Designing a minibinder against a Planctomycetota transcriptional repressor

Our target is a transcriptional repressor from Planctomycetota, with this sequence: MSRSTQQRAAIRACLEAAPGPLLPEEVLAIAQRECATLGQATVYRTLAALELEGDVARVVAADGRARFERTQGHHHHFACRSCDRVFDVEGCRSSAAALTRGLPEGFVLEGHDVWLQGLCAGCAG

The binder starts from this sequence: GKYTVDGNEVEIIDDDDDDDSPFYAARVTAPDGREYFVVANLRDRRLYASLYSIDGSAASIRRSVPYDGDDPTEAELLLAAARIVLAAR

The predicted pose of the binder on its target:
């Protein structure tokens, strides 16, 4: 396995195990445990490459910082105001029909996002 | 090497050369000491540029623009990318 393939695999494994999208510095810290020679710039380059290929998706929270997660089906996010971590929120409970009823005549709904905000369990204590 | 873009110091990073990807990275230091990464890629005659705030002091920025020049060096591509995303900051 090439070094580039090993680095890519470590970064993918990190994202797949995470409970939500991660900042590049979080990816580096976690993935270095499996690939000790992994450098900061390599993480940024690899995330950019995986994003371009469609394997990784960019998530930008209210802080404006890009976080990254494995590409997956439609889901939402929860931002903890204390630790600044972002967590995946399972599924979508909203119907397109319900969301469309609020739109002006002639508008076409093509998607939506929901951001929840508050304290995670670790910070709520 | 070190370069300057709009008053920001730009230093090309070579972490280890086993990466066969055409993606390039540079560290950027602003006059006020804030640090960023710029990541650049040239694909299908478009320059893809991203700016990341290392210390969390600013939002991330992503841009893509047509690129009509000759095939650039790593430095030329990164400096072009830096100019675009630092201006959008």

No experiment stands behind these structures or binding outcomes; all are computed predictions.

Our first candidate carries the binder replacement Y52L, and its predicted binding trails that of the parent sequence, our best design so far. Y52, on the binder's fifth strand, rests against target Y44 and F68 and hydrogen-bonds to target R58. Leucine is smaller and cannot make that bond, but the variant has no reliable pose, so we cannot see what actually changes.

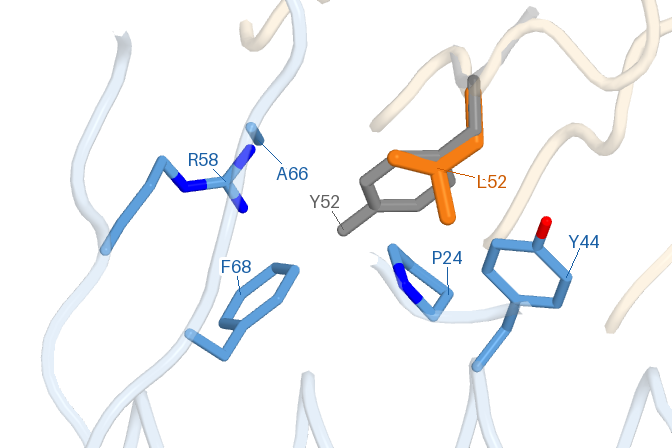
Y52L overlaid on the parent's pose near target Y44, R58 and F68, with the old side chain gray, the new one orange and target residues blue. These views use one predicted model apiece and draw its polar contacts as dashes; the text goes by what most predictions agree on, which may be fewer bonds.

For I13E/A25R, the predicted change in binding is a large decrease. In the parent, loop residue I13 touches target A41, and A25, on the third strand, lies against target R45. The new pose is uncertain. Both nonpolar side chains become charged, and an arginine beside R45 could be repelled, though either replacement may be responsible.

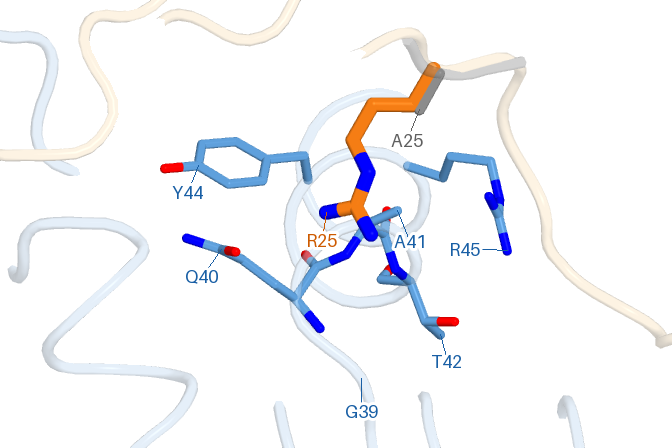
A25R overlaid on the parent's pose near target A41, Y44 and R45.

Once Y52F/T73S is introduced, the binder is predicted to be neither tighter nor weaker, so we keep the parent. Phenylalanine still meets target Y44 and F68 but gives up the hydrogen bond to target R58. Binder S60 picks up R58 while losing its bonds to the target backbone, and position 73 makes no lasting contact. The tyrosine hydroxyl looks dispensable here.

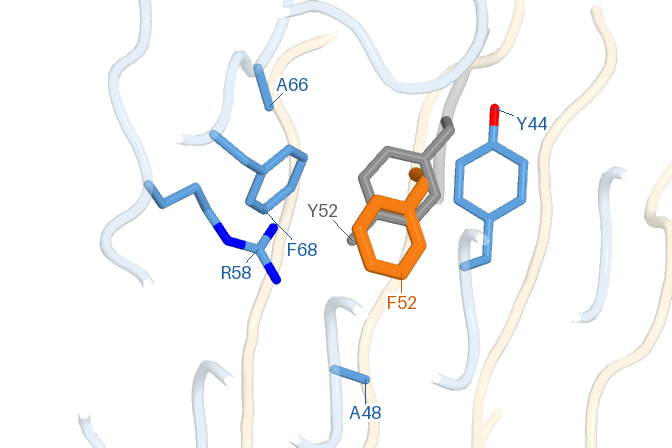
Y52F beside target Y44, R58 and F68.

Predicted binding by the G56W/R62D candidate falls short of the parent's. Binder G56 sits in a loop grazing target R65, while R62, on the sixth strand, forms a salt bridge with target E51. With no dependable new pose, we can only suspect that tryptophan crowds the loop or that aspartate repels E51.

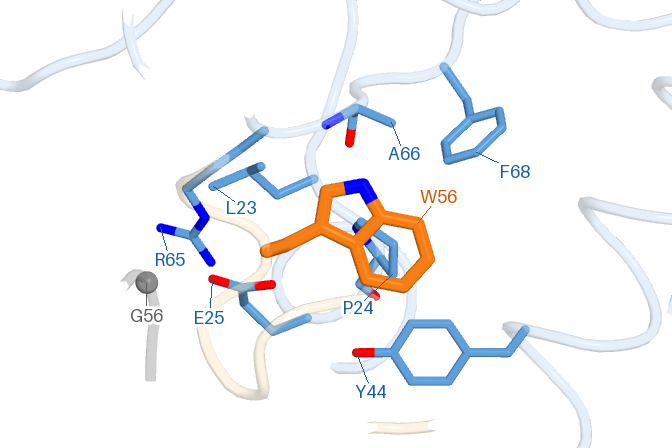
G56W overlaid on the parent's pose near target R65, A66 and F68.

With D15Y/S53Q, computed binding decreases. The binder's loop residue D15 just brushes target A41, T42 and R45, and S53, on the fifth strand, has no consistent partner. Removing a negative charge near R45 may matter, but the variant cannot be placed reliably, and these faint contacts settle little.

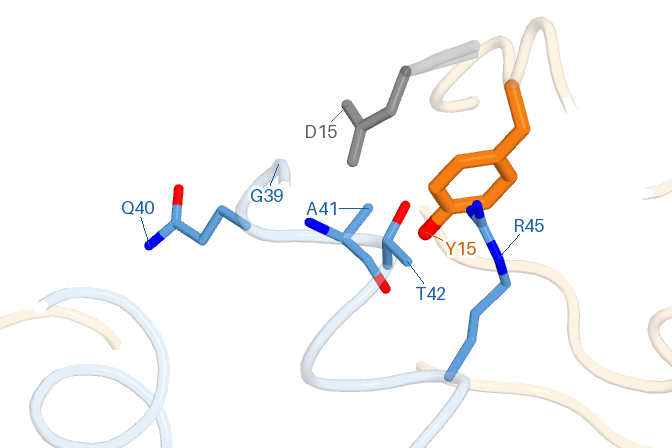
D15Y overlaid on the parent's pose near target A41, T42 and R45.

Introducing D20F/S60R gives a far weaker predicted binder, again without a trustworthy pose. Binder D20, in a loop, hardly reaches target S4. S60, on the sixth strand, is more involved, hydrogen-bonding to the target backbone at G64 and A66. An arginine there may be too bulky, and too positive so near target R58, although D20F could contribute.

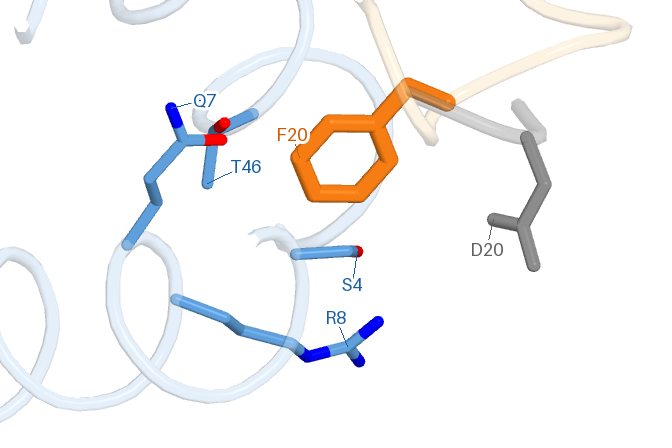
D20F near target S4, Q7 and R8.

The V39G/S60Y candidate lags behind the parent in predicted binding, and its pose is unresolved. Glycine removes the fourth-strand side chain that leans on target Y44, and it generally destabilizes strands. Tyrosine puts a large ring where serine fits against target A66. Either could explain the result.

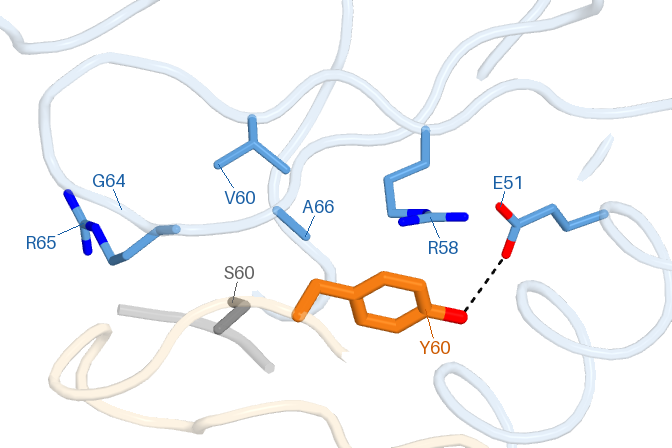
S60Y near target R58, G64 and A66.

For F23A/N41I, the prediction is an increase in binding, and this becomes the parent sequence. Before, loop residue F23 spans target R45, A48, A49 and L52, while N41, on the fourth strand, scarcely meets target L52. Afterward, A23 keeps only R45, and I41 takes over the other three. A branched nonpolar side chain on a strand may cover this helical patch better than a ring on a loop.

The neighbors adjust too. Binder D15 gains a salt bridge to target R45, V39 reaches target A48, and S60 replaces Y52 as the hydrogen-bond partner of target R58, while contacts with target G64 loosen. The credit belongs to the pair.

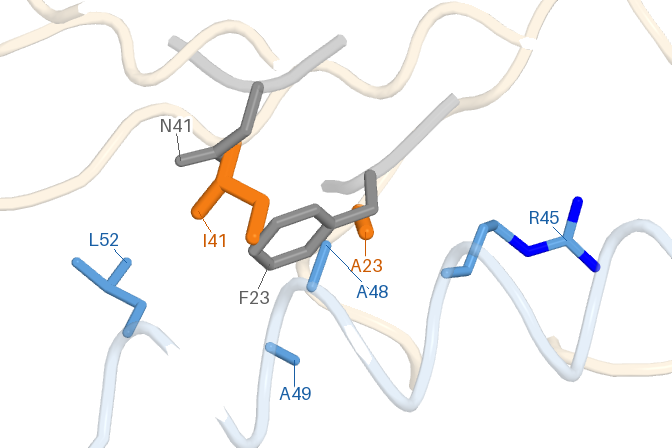
F23A/N41I beside target R45, A48, A49 and L52.

With I13L/R62K in place, the modelled binder holds about as tightly as before, and the parent stays. Leucine still touches target A41, and lysine preserves the salt bridge to target E51, still close to the like charge of target R58. Both positions appear to accept similar chemistry.

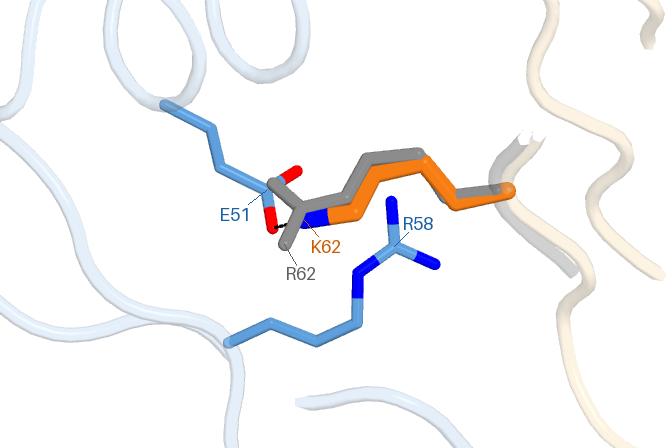
R62K beside target E51 and R58.

Predicted binding by the S21L candidate resembles the parent's, so it is not carried forward. Serine in this loop only skims target R45, whereas leucine lies against target R8, R45 and T46. The added contact brings no clear benefit, and the structure does not tell us why.

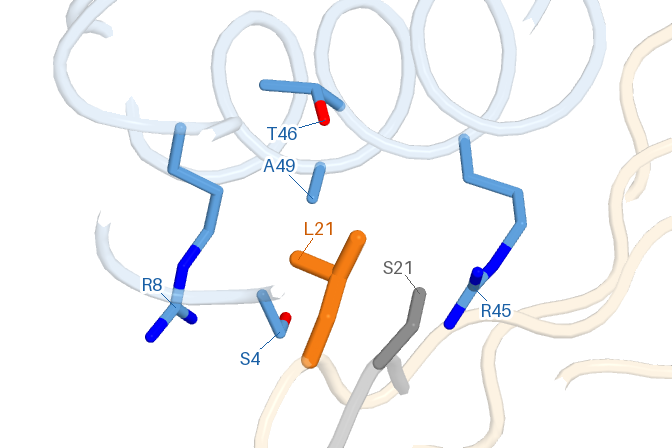
S21L beside target R8, R45 and T46.

For D16R/S21Y, computed binding is essentially unchanged, and we adopt neither replacement. Binder position 16 loses a marginal contact with target R3, and the tyrosine only grazes target S4, R8, R45 and T46. These two loop positions seem to bear little of the load.

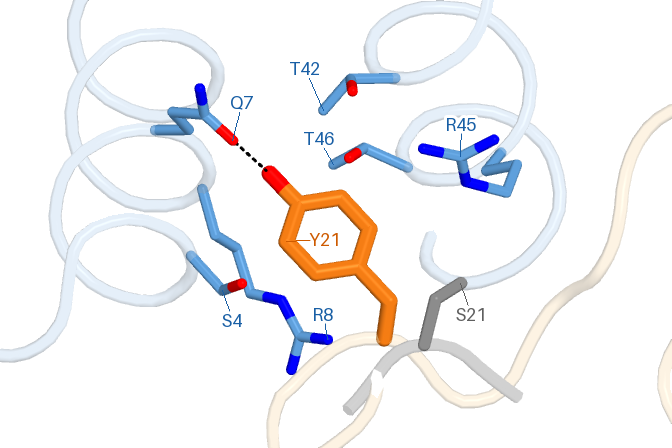
S21Y near target S4, R8, R45 and T46.

Once F37L/L78A is introduced, the binder is expected to be far weaker. F37, on the fourth strand, covers target Q40, A41 and Y44, and leucine retains only Y44. Binder L78 has no steady contact with the target, but trimming this helix residue could undermine the binder's own fold. We cannot separate the two effects.

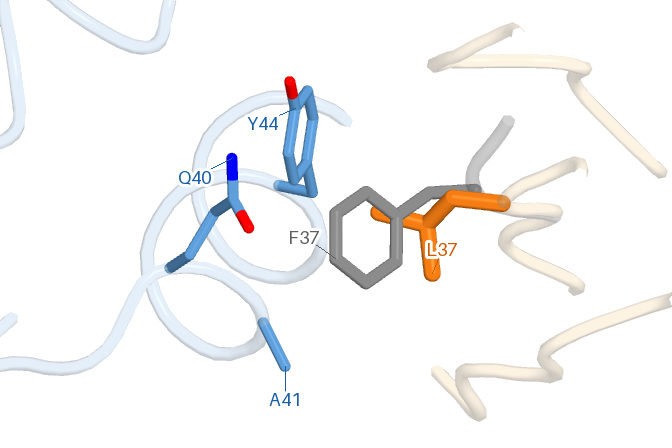
F37L beside target Q40, A41 and Y44.

Predicted binding by the S50N/Y52L candidate surpasses the parent's, and both replacements go forward. On the fifth strand, S50 barely reaches target R58, while the longer asparagine hydrogen-bonds to it. Binder L52 keeps the tyrosine's contacts with target Y44 and F68. Remember that Y52L alone lowers predicted binding in the starting design. Here it comes with N50 and follows F23A/N41I, which suggests that its value depends on its surroundings, perhaps on R58 having other partners.

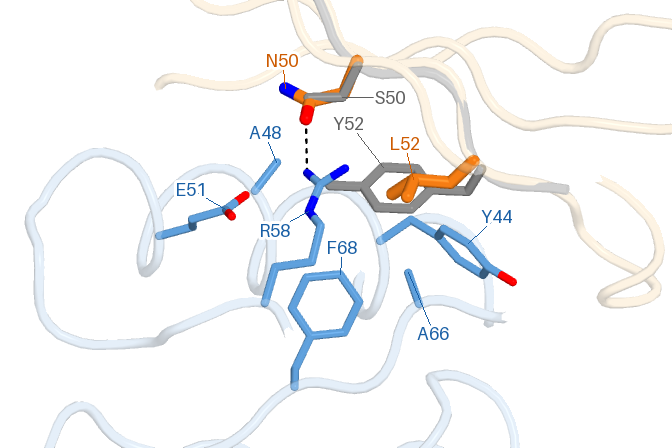
S50N/Y52L beside target Y44, R58 and F68.

S53H/A59L brings no appreciable change in predicted binding, so the parent stands. Before and after, strand position 53 merely brushes target Y44, and loop position 59 does the same at target G64. Binder P22 gains contact with target A49, but the larger side chains themselves find little to hold.

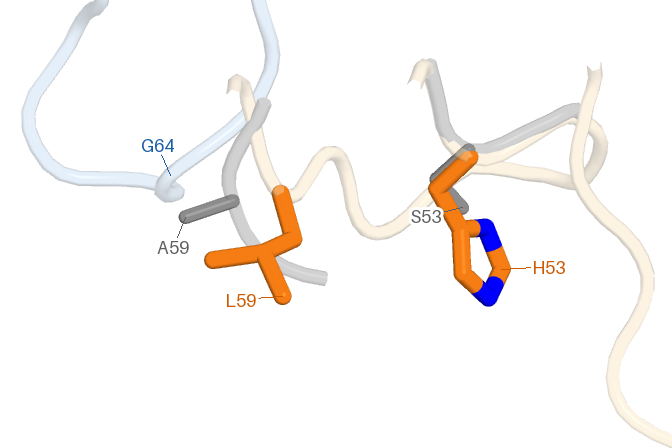
S53H/A59L shown with target G64.

Adding D18T/L52K makes a much weaker binder in the prediction. Lysine keeps target Y44 but loses target F68, and binder N50 lets go of target R58. A positive charge probably sits poorly between aromatic rings and an arginine. Loop position 18 also loses its slight touch on target S4, and other contacts rearrange, so lysine may not act alone.

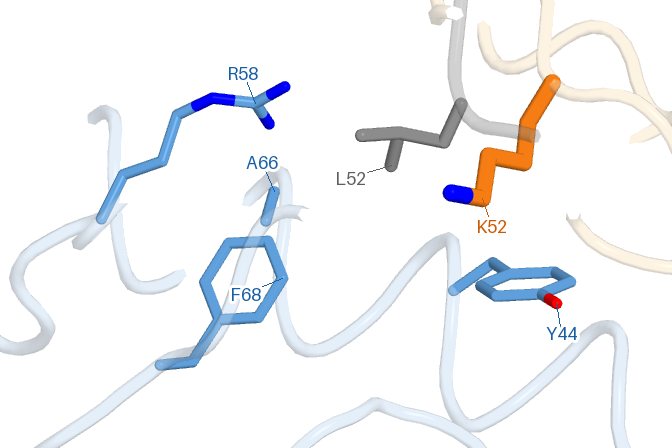
L52K near target Y44, R58 and F68.

The D15S/N50E candidate falls far behind the parent in predicted binding. Serine gives up the salt bridge to target R45, which binder D16 takes over, and glutamate forms a new one with target R58. That sounds attractive, but the pose shifts, separating binder A25 from target R45 and binder F37 from target Y44. The new charge pairs apparently cannot make up for the lost packing.

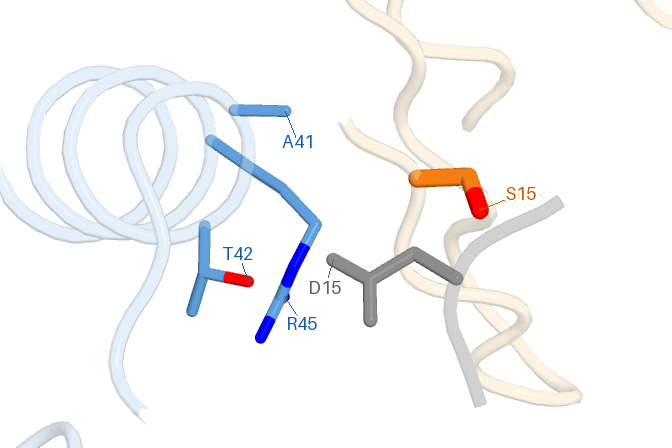
D15S near target A41, T42 and R45.

For F37M, predicted binding increases, and we keep the replacement. Methionine holds on to target Q40 and Y44 while releasing A41, and binder A58 and S60 gain contacts with target G64 and A66, respectively. Its flexible chain may let the sheet settle more comfortably while still reaching Q40, which leucine misses in the F37L/L78A candidate.

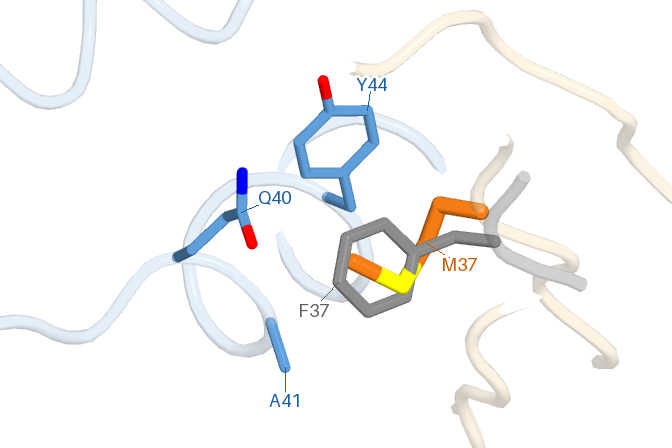
F37M beside target Q40, A41 and Y44.

That gives us our best design, F23A/F37M/N41I/S50N/Y52L, with a confidently modelled interface and predicted binding far better than at the start. Here is its sequence: GKYTVDGNEVEIIDDDDDDDSPAYAARVTAPDGREYMVVAILRDRRLYANLLSIDGSAASIRRSVPYDGDDPTEAELLLAAARIVLAAR

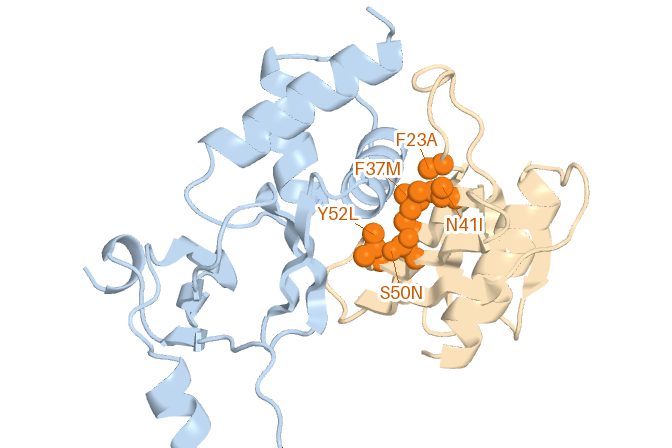
The whole final complex, with the target pale blue, the binder pale orange and the side chains that differ from the start as orange spheres.

So what does this target want? The predictions favor nonpolar side chains on the binder's fourth and fifth strands: M37 against target Q40 and Y44, V39 against target Y44 and A48, and I41, paired with a small A23, against target A48, A49 and L52. Binder position 52 calls for an uncharged, hydrophobic group against target Y44 and F68, with leucine favored in the company of N50.

Around that center, they favor neutral hydrogen-bonding partners for target R58, namely binder N50 and S60, an acid at binder position 15 for target R45, and arginine or lysine at 62 for target E51. They also favor keeping binder position 13 nonpolar and 25 small.

The warnings are less certain, because they come from paired replacements. The predictions lean against charges at binder positions 13, 25, 50 and 52, an acid at 62, bulk at 60, and stripping down V39 or the helix residue L78. They give no reason to count on an extra contact or salt bridge, especially when it comes at the cost of packing around target Y44.